The target is a DUF6318 family protein from Micrococcus.

Target sequence: MPKPEMPAAMKEETKEGAEAAIRYFWEATYFLQQTGEPQPLQEVSGKTCKFCEQYKQSMTGLYENDGWMSGDGPSITSMATQPSTDGYIATLLIDLSPETARDSKGKILPGGEVSASPESPWIAELSYSSDLGHWVVDSMTLESPAG

Starting nanobody: QVQLQESGGGLVMTGGSLRLSCAVSGRTFGIYAMAWFRQAPGKEREFVSGMNWRDGSAYSADSVKDRFTISRDKTKNTVYLQMNSLKPEDTAVYYCAAFLAPGPLVLLSPKNVDYWGQGTQVTVSS

Predicted starting complex, target first:
Amino acid sequence: MPKPEMPAAMKEETKEGAEAAIRYFWEATYFLQQTGEPQPLQEVSGKTCKFCEQYKQSMTGLYENDGWMSGDGPSITSMATQPSTDGYIATLLIDLSPETARDSKGKILPGGEVSASPESPWIAELSYSSDLGHWVVDSMTLESPAG
Amino acid sequence: QVQLQESGGGLVMTGGSLRLSCAVSGRTFGIYAMAWFRQAPGKEREFVSGMNWRDGSAYSADSVKDRFTISRDKTKNTVYLQMNSLKPEDTAVYYCAAFLAPGPLVLLSPKNVDYWGQGTQVTVSS
Repeated sequence: MPKPEMPAAMKEETKEGAEAAIRYFWEATYFLQQTGEPQPLQEVSGKTCKFCEQYKQSMTGLYENDGWMSGDGPSITSMATQPSTDGYIATLLIDLSPETARDSKGKILPGGEVSASPESPWIAELSYSSDLGHWVVDSMTLESPAG
Repeated sequence: QVQLQESGGGLVMTGGSLRLSCAVSGRTFGIYAMAWFRQAPGKEREFVSGMNWRDGSAYSADSVKDRFTISRDKTKNTVYLQMNSLKPEDTAVYYCAAFLAPGPLVLLSPKNVDYWGQGTQVTVSS
């Protein structure tokens, strides 16, 4: 699986740059899931992103115990981006594919299965880091579509 | 911001039952999974039972899977742990925990918890 490269657009302090960071974020999340390599996700992670830290620690723990994940990854089906005080906020619909945690022999771990979640609603919060020269994700949270 | 408050702990005889509750408040719609952990004196926190908040599926540690059942009341934003056939080795502080990122329940661990409750003591006497 090729390592995702930070898109040039993500370095531009524009709405399109923030949207590029969102796409990169999900590519980096899937790369971590499939390889155990957290570097791309770390690059796009803001300091306050609890999703980012939790997911990284979860996958690191899996790979350190010789486990792995099978799955086809997330797909963004809708993105609507609005300005916020510190950057942008985006509403997303994401198709989450089924995924399965497995041991080194490929046997399904008990409690290891996650069913598909089509059109899952998410809220992303982004800011531009002048120190890093690109956008980062400060928050990625599951939303309730009906309250 | 999620706040978790456990209740229902106490002293119980071997073979008895308790039901723990965890009231969930604040921004609850971002939660992907809820779980119970426990910590006996001198030991590390360990996973007890977890639930996918979206679909209600559950997974419990082997040591408790035939005796403990996790459940929820979405209208009260409350998660429960029904503990039956209690043994002295179940003595511990029990913690409610919330997780924001998606993933299989087997991967829930103390290292990847987003929010912790304050804990409730369960003591099982001989």

All structures and binding effects described here were predicted by computation, and none was measured.

## Round 1: position 59

The CDR2 replacement p.Tyr59Asp was predicted to weaken binding. Tyr59 had rested against target Pro110 and Gly111. Aspartate hydrogen-bonded to the Gly111 backbone but left the proline, and binder Arg54 lost its hydrogen bond to target Ser117. The new bond apparently could not make up for a ring lying against proline. The starting design remained the running best.

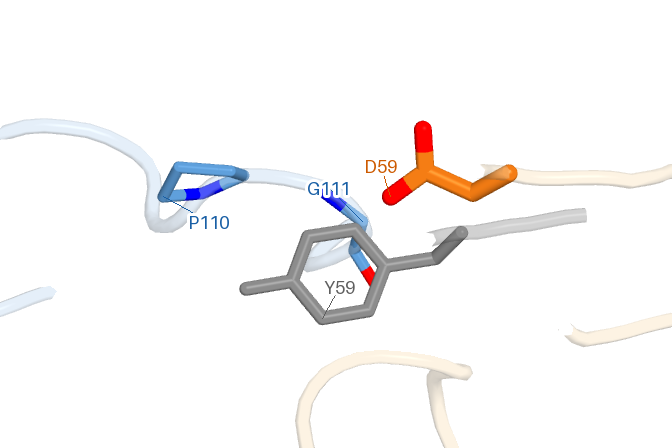
The p.Tyr59Asp site, with the old side chain gray, the new one orange, and target Pro110 and Gly111 blue. Only one of the repeated predictions is pictured each time, with dashes for its possible hydrogen bonds; only those that persist from model to model count as bonds in the text.

## Round 2: positions 101 and 105

With p.Ala101Val/p.Leu105Glu in CDR3, predicted binding was greatly reduced. Valine met target Phe51, Gln54 and Tyr55 just as alanine had, and Glu105 kept the backbone bond to target Gly111. However, binder Val106 lost its packing against target Pro110 and Gly111, and Arg54 again let go of target Ser117. Either the branched valine or the new charge may have unsettled the loop. Neither was kept.

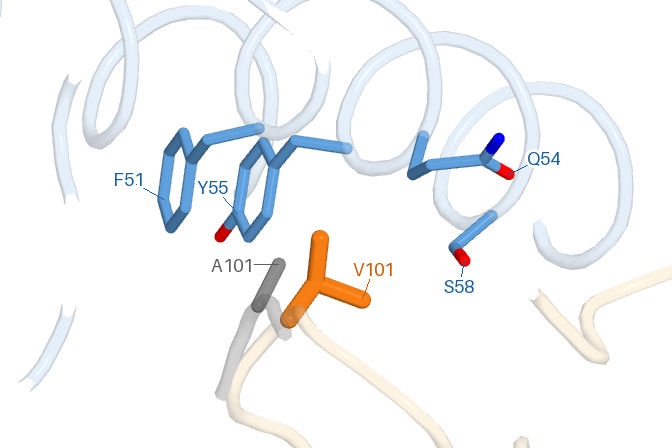
The p.Ala101Val replacement beside target Phe51, Gln54, Tyr55 and Ser58.

## Round 3: positions 99, 106 and 112

The variant p.Phe99Asp/p.Val106Asp/p.Asn112Glu was a far poorer predicted binder and was dropped. Val106 had lain along target Leu109, Pro110 and Gly111, while Asn112 and, faintly, Phe99 had touched target Gln54. No reliable pose emerged for the variant. An acid seems ill suited to that nonpolar target loop, but the three effects could not be separated.

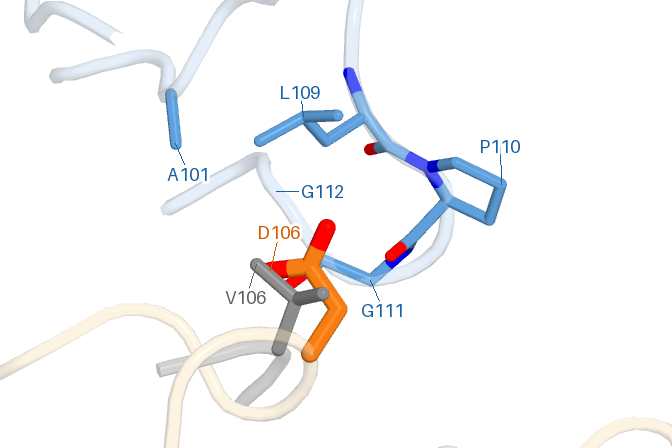
The p.Val106Asp replacement overlaid on the earlier pose, near target Leu109, Pro110 and Gly111.

## Round 4: positions 55 and 107

Together, p.Asp55Glu/p.Leu107Tyr were predicted to be very damaging and were discarded. Either acid at 55 only grazed target Ser115. Tyr107 kept leucine's contact with target Leu62 and added Leu109, but the nanobody shifted. Binder Phe47 and Leu108 engaged target Pro110, while Pro104 left target Met69, Tyr59 left target Gly111, and Arg54 lost its bond to target Ser117. The bulkier tyrosine plausibly drove that movement.

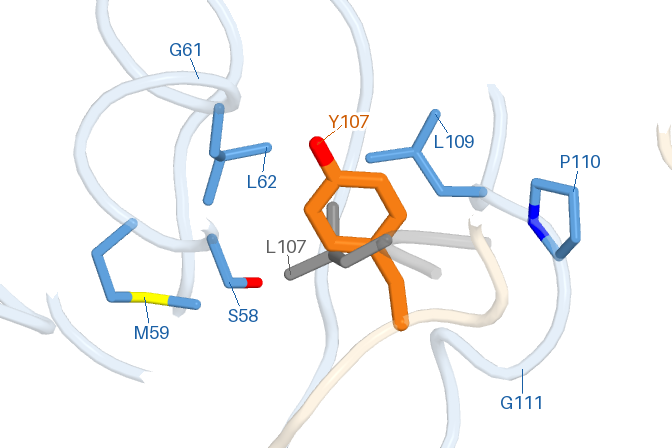
The p.Leu107Tyr replacement among target Ser58, Leu62, Leu109 and Pro110.

## Round 5: position 106

Predicted binding improved with p.Val106Met, which became the running best. Methionine preserved the backbone bond to target Gly111 and the packing against Leu109 and Gly111, reaching Gly112 in place of Pro110. A flexible nonpolar chain may have fitted this loop comfortably. Still, the contacts did not clearly explain the gain, since binder Phe29 and Asp114 lost packing against target Glu143 and Gln54, respectively.

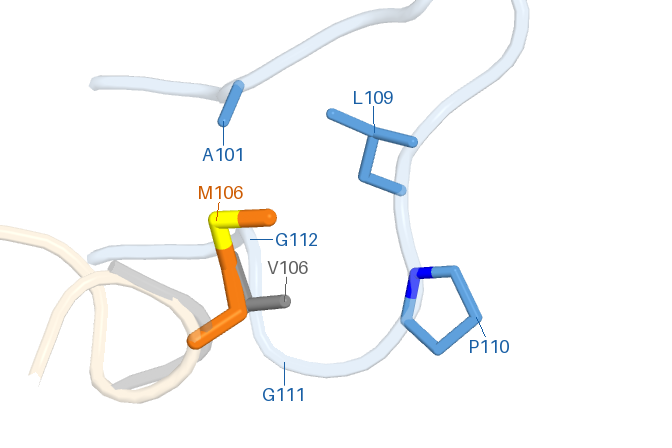
The p.Val106Met replacement along target Leu109 to Gly112.

## Round 6: positions 32 and 100

The pair p.Tyr32Phe/p.Leu100Phe was predicted to be tolerated, with no real gain. Tyr32 had only brushed target Val114, whereas Phe32 settled against target Trp122 and Leu142. Position 100, by then without a steady partner, gained a backbone hydrogen bond to target Gln54. The added contacts did not translate into a better design, and the running best stood.

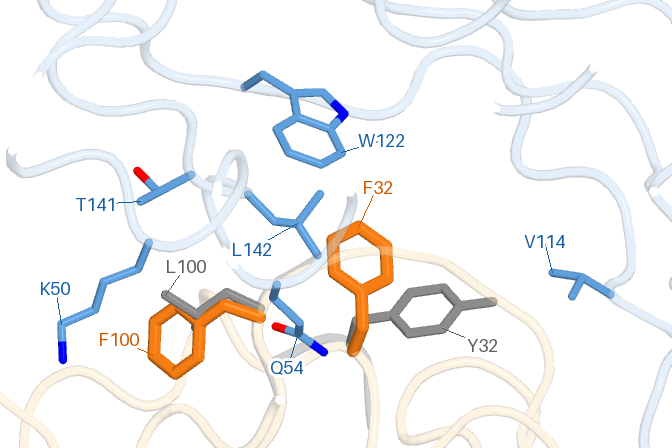
The p.Tyr32Phe/p.Leu100Phe pair with target Lys50, Gln54, Trp122 and Leu142.

## Round 7: position 59

After p.Tyr59His, predicted binding was essentially unchanged. Histidine covered target Pro110 and Gly111 as tyrosine had. Set beside the aspartate result, this suggested that a flat ring mattered more here than tyrosine's hydroxyl. Tyr59 was retained.

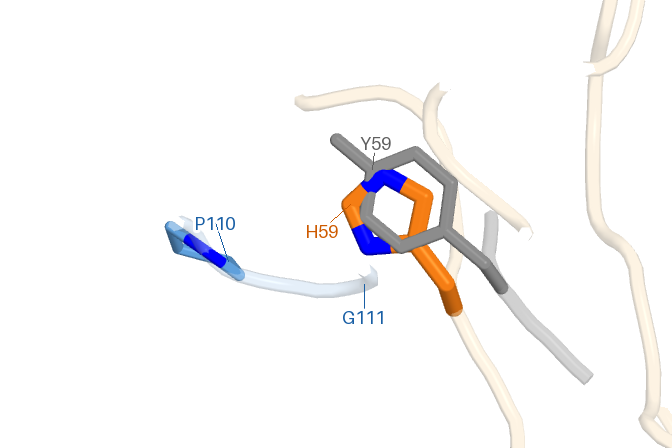
The p.Tyr59His replacement next to target Pro110 and Gly111.

## Round 8: positions 33 and 57

The combination p.Ala33Thr/p.Ser57Asp was predicted to strengthen binding, and both replacements were carried forward. Ser57 had lacked a steady contact, but aspartate, a good acceptor, hydrogen-bonded to target Ser115. Position 33 had no lasting partner before or after. Elsewhere, binder Gly30 formed a backbone bond with target Leu142, Tyr32 met target Trp122, and Arg54 met target Ser120. The aspartate bond was the most direct explanation, although threonine might have helped by adjusting CDR1.

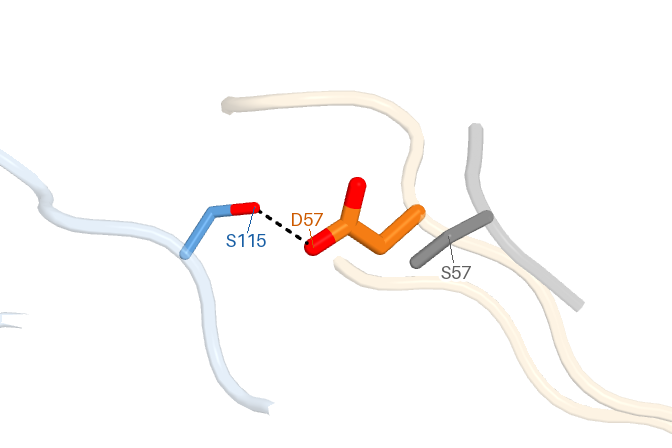
The p.Ser57Asp replacement with target Ser115.

## Round 9: positions 29 and 57

Predicted binding fell sharply with p.Phe29Tyr/p.Asp57Val, so the running best stayed. Phe29 had skimmed target Leu142, Glu143 and Ser144, and tyrosine sat more firmly against Ser144. Valine, which has no side-chain hydrogen-bonding group, gave up target Ser115, and binder Arg54 came off target Ser120. That pointed to the value of Asp57, without clearing the tyrosine.

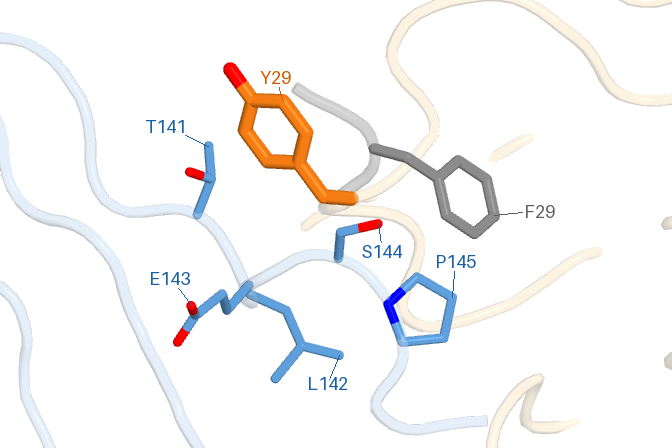
The p.Phe29Tyr replacement beside target Thr141 to Pro145.

## Round 10: position 111

The charge reversal p.Lys111Asp was predicted to be tolerated but brought no advantage, and it was not adopted in this round. Both side chains made only glancing contact with target Gln57, so charge probably counted for little at this edge of the interface.

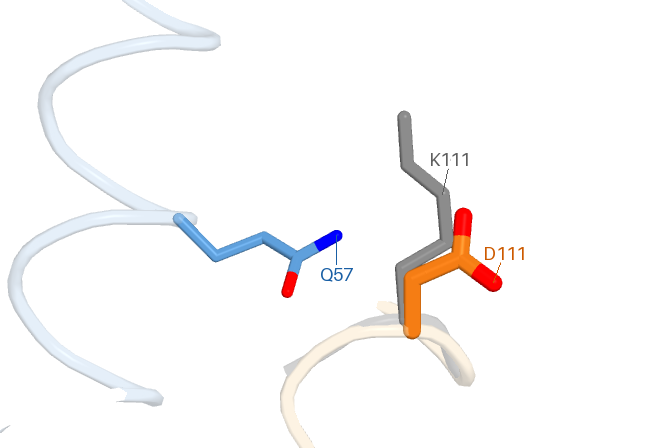
The p.Lys111Asp replacement near target Gln57.

## Round 11: positions 99, 111 and 115

The triple p.Phe99Gly/p.Lys111Asp/p.Tyr115Asn was a better predicted binder and became the running best. Phe99 had pressed against target Gln54 and Tyr115 against target Lys50, and their smaller successors hardly reached those residues. Asp111 stayed marginal. Binder Leu100 now packed against target Gln54, though binder Ala101 lost its backbone bond there, and Asp114 traded its packing for a salt bridge with target Lys50. Removing aromatic bulk may have let these neighbours settle against the target helix. Asp111 had been neutral alone, but positions 99 and 115 could not be told apart.

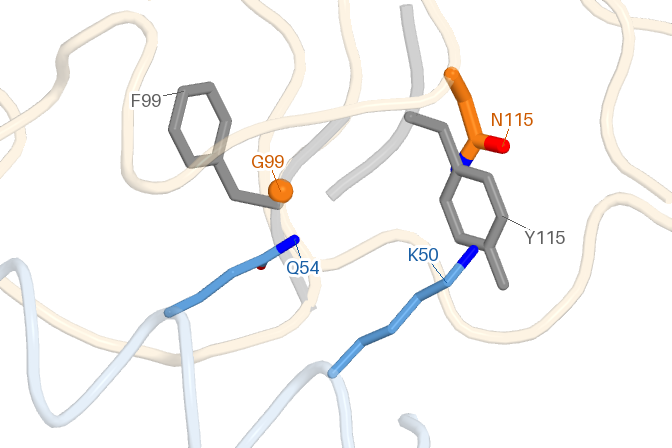
The p.Phe99Gly/p.Tyr115Asn replacements with target Lys50 and Gln54.

## Round 12: positions 103, 104 and 111

The set p.Gly103Lys/p.Pro104Ile/p.Asp111Gln was predicted to be severely damaging and was rejected. Pro104 had nestled among target Met69, Ala101, Gly112 and Val114, whereas binder Gly103 and Asp111 had scarcely touched the target. The variant could not be placed with confidence. Losing proline, which both filled that site and restrained the backbone, was a likely cause, though it was not tested alone.

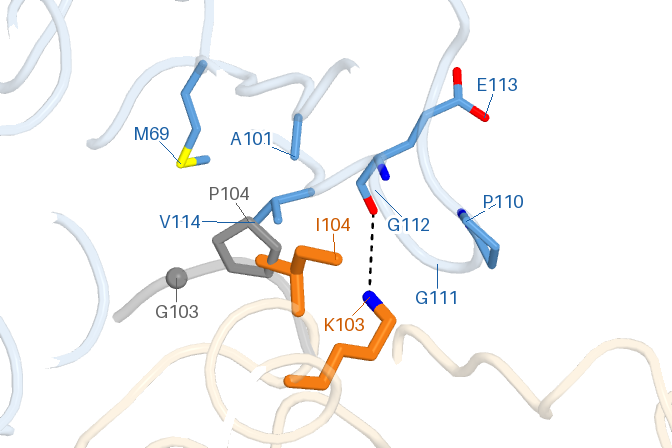
The p.Gly103Lys/p.Pro104Ile replacements with target Met69, Ala101, Gly112 and Val114.

## Round 13: position 106

The reversion p.Met106Val left predicted binding about the same, and methionine stayed. Valine lost target Leu109 but held Pro110 and Gly111, including the backbone bond. Methionine's earlier advantage therefore seemed to depend on the rest of the design, with either nonpolar residue now serving.

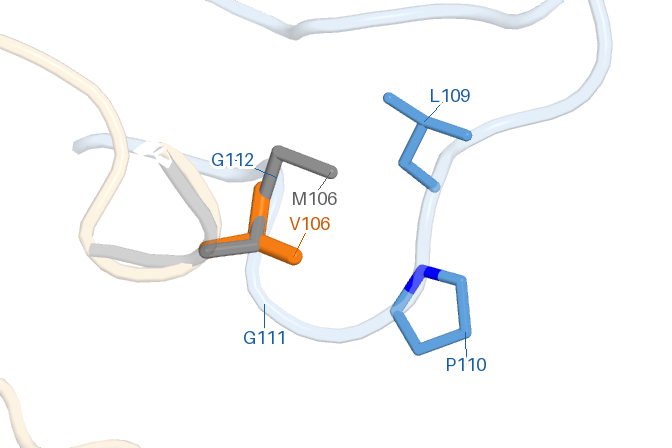
The p.Met106Val replacement along target Leu109 to Gly112.

## Round 14: position 105

On its own, p.Leu105Arg was predicted to weaken binding greatly, so leucine was kept. Its only steady contact had been a backbone bond with target Gly111, yet the arginine variant had no dependable pose. The contacts did not explain this. Leucine may have supported the shape of CDR3 in a way a long, charged chain could not.

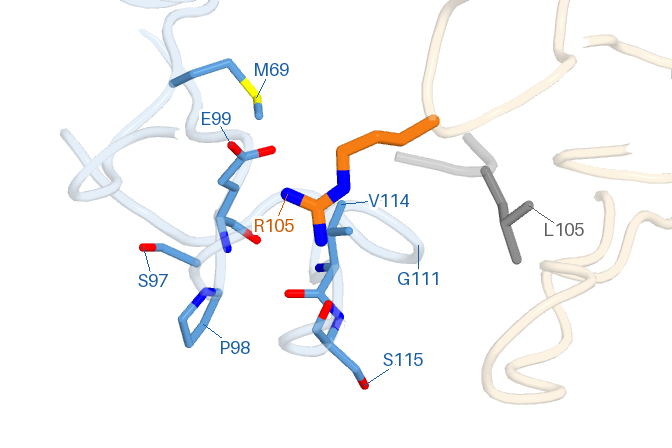
The p.Leu105Arg replacement overlaid on the earlier pose, near target Met69, Glu99, Gly111 and Val114.

## Round 15: position 115

With p.Asn115Trp, the nanobody was a poorer predicted binder, and Asn115 remained. Tryptophan lay against target Lys50, which asparagine had barely reached, but binder Asp114 lost its salt bridge to that lysine. Binder Leu100 moved from target Gln54 to Thr141, while binder Ala101 picked up Gln54. This partly undid the rearrangement of round 11, suggesting that a large ring here interfered with its neighbours.

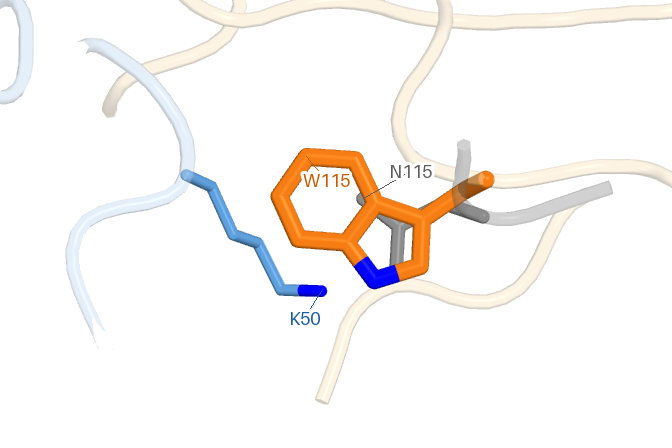
The p.Asn115Trp replacement beside target Lys50.

## Round 16: position 107

Predicted binding was reduced by p.Leu107Phe, which was not kept. Leucine had contacted target Leu62, and phenylalanine spread onto Gly61 and Asn65 as well. Meanwhile, binder Met106 lost its backbone bond to target Gly111, and Pro104 left target Gly112. As with tyrosine earlier, a ring at 107 appeared to gain local contact at the expense of how CDR3 was seated.

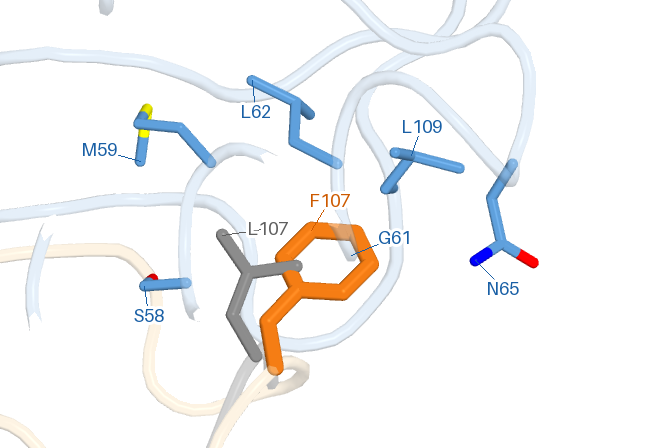
The p.Leu107Phe replacement with target Gly61, Leu62 and Asn65.

## Round 17: position 105

The replacement p.Leu105Tyr was predicted to be highly damaging, leaving the running best in place. The backbone bond to target Gly111 survived, and binder Leu107 and Asn112 gained backbone bonds to target Ser58 and Gln54. However, Asp57 lost its bond to the target Ser115 backbone, Arg54 left target Ser120, and Leu100 left target Gln54. Such scattered effects fitted an indirect, shaping role for Leu105.

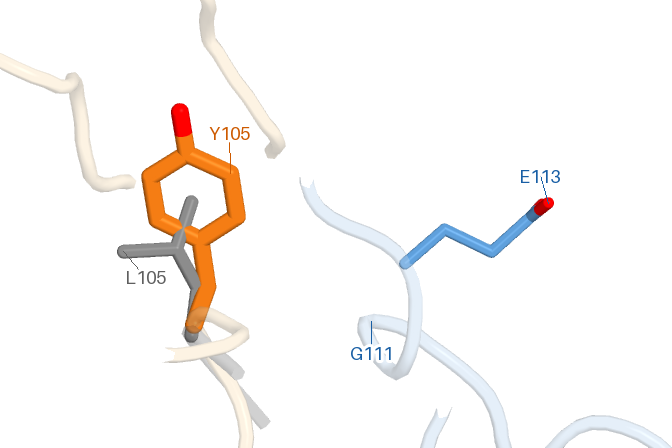
The p.Leu105Tyr replacement near target Gly111 and Glu113.

## Round 18: position 103

The replacement p.Gly103Arg was predicted to be advantageous and was adopted. Glycine had merely grazed target Val114, while arginine hydrogen-bonded to target Ser58 and to both the side chain and backbone of Gln54. Its reach and multiple donors probably suited this polar helix face. Binder Arg54 also gained target Leu142. The salt bridge from Asp114 to target Lys50 gave way to simple packing, so it was evidently not essential.

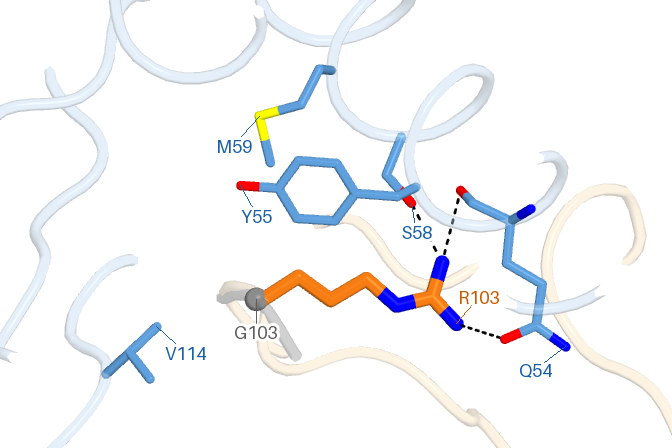
The p.Gly103Arg replacement with target Gln54, Tyr55, Ser58 and Val114.

## What the predictions favored

The overall best was p.Ala33Thr/p.Ser57Asp/p.Phe99Gly/p.Gly103Arg/p.Val106Met/p.Lys111Asp/p.Tyr115Asn, a far better predicted binder than the start, with a confidently modelled interface.

Final sequence: QVQLQESGGGLVMTGGSLRLSCAVSGRTFGIYTMAWFRQAPGKEREFVSGMNWRDGDAYSADSVKDRFTISRDKTKNTVYLQMNSLKPEDTAVYYCAAGLAPRPLMLLSPDNVDNWGQGTQVTVSS

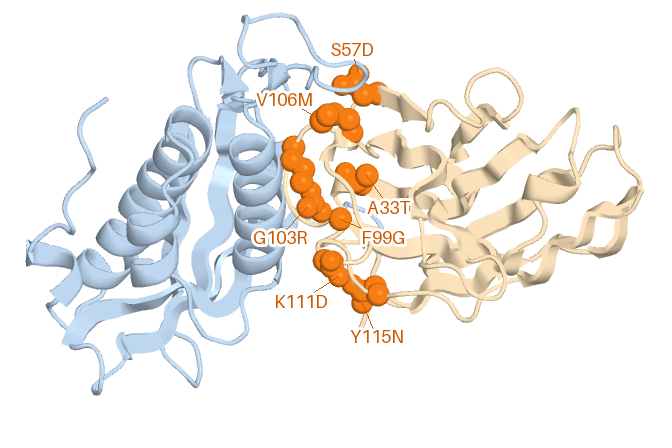
The final complex, with the target pale blue, the binder pale orange, and side chains that differ from the start as orange spheres.

CDR3 carried most of the modelled interface. Compact binder residues Ala101 and Pro102 covered an aromatic patch of target Phe51, Tyr55 and Trp122, and Pro104 sat against target Met69 and Val114. The backbones of binder residues 105 and 106 bonded to target Gly111. Around this core, the predictions favored leucine at 105 and 107, methionine or valine at 106, and arginine at 103 to reach target Gln54 and Ser58.

In CDR2, they favored an acceptor such as aspartate at 57 for target Ser115, and a ring at 59 for target Pro110. CDR1 added a backbone bond from Gly30 to target Leu142 and packing from Tyr32 against target Trp122. Small residues at binder positions 99 and 115 were favored in combination, while charge at 111 mattered little.

The predictions disfavored arginine or tyrosine at 105, aromatic rings at 107, tryptophan at 115 and aspartate at 59. Combinations that removed Pro104 or Asp57, paired Val101 with Glu105, or put acids at 99, 106 and 112 also fared badly. Extra contact from a larger side chain tended not to help when it cost the hydrogen bonds and packing already seating the loops.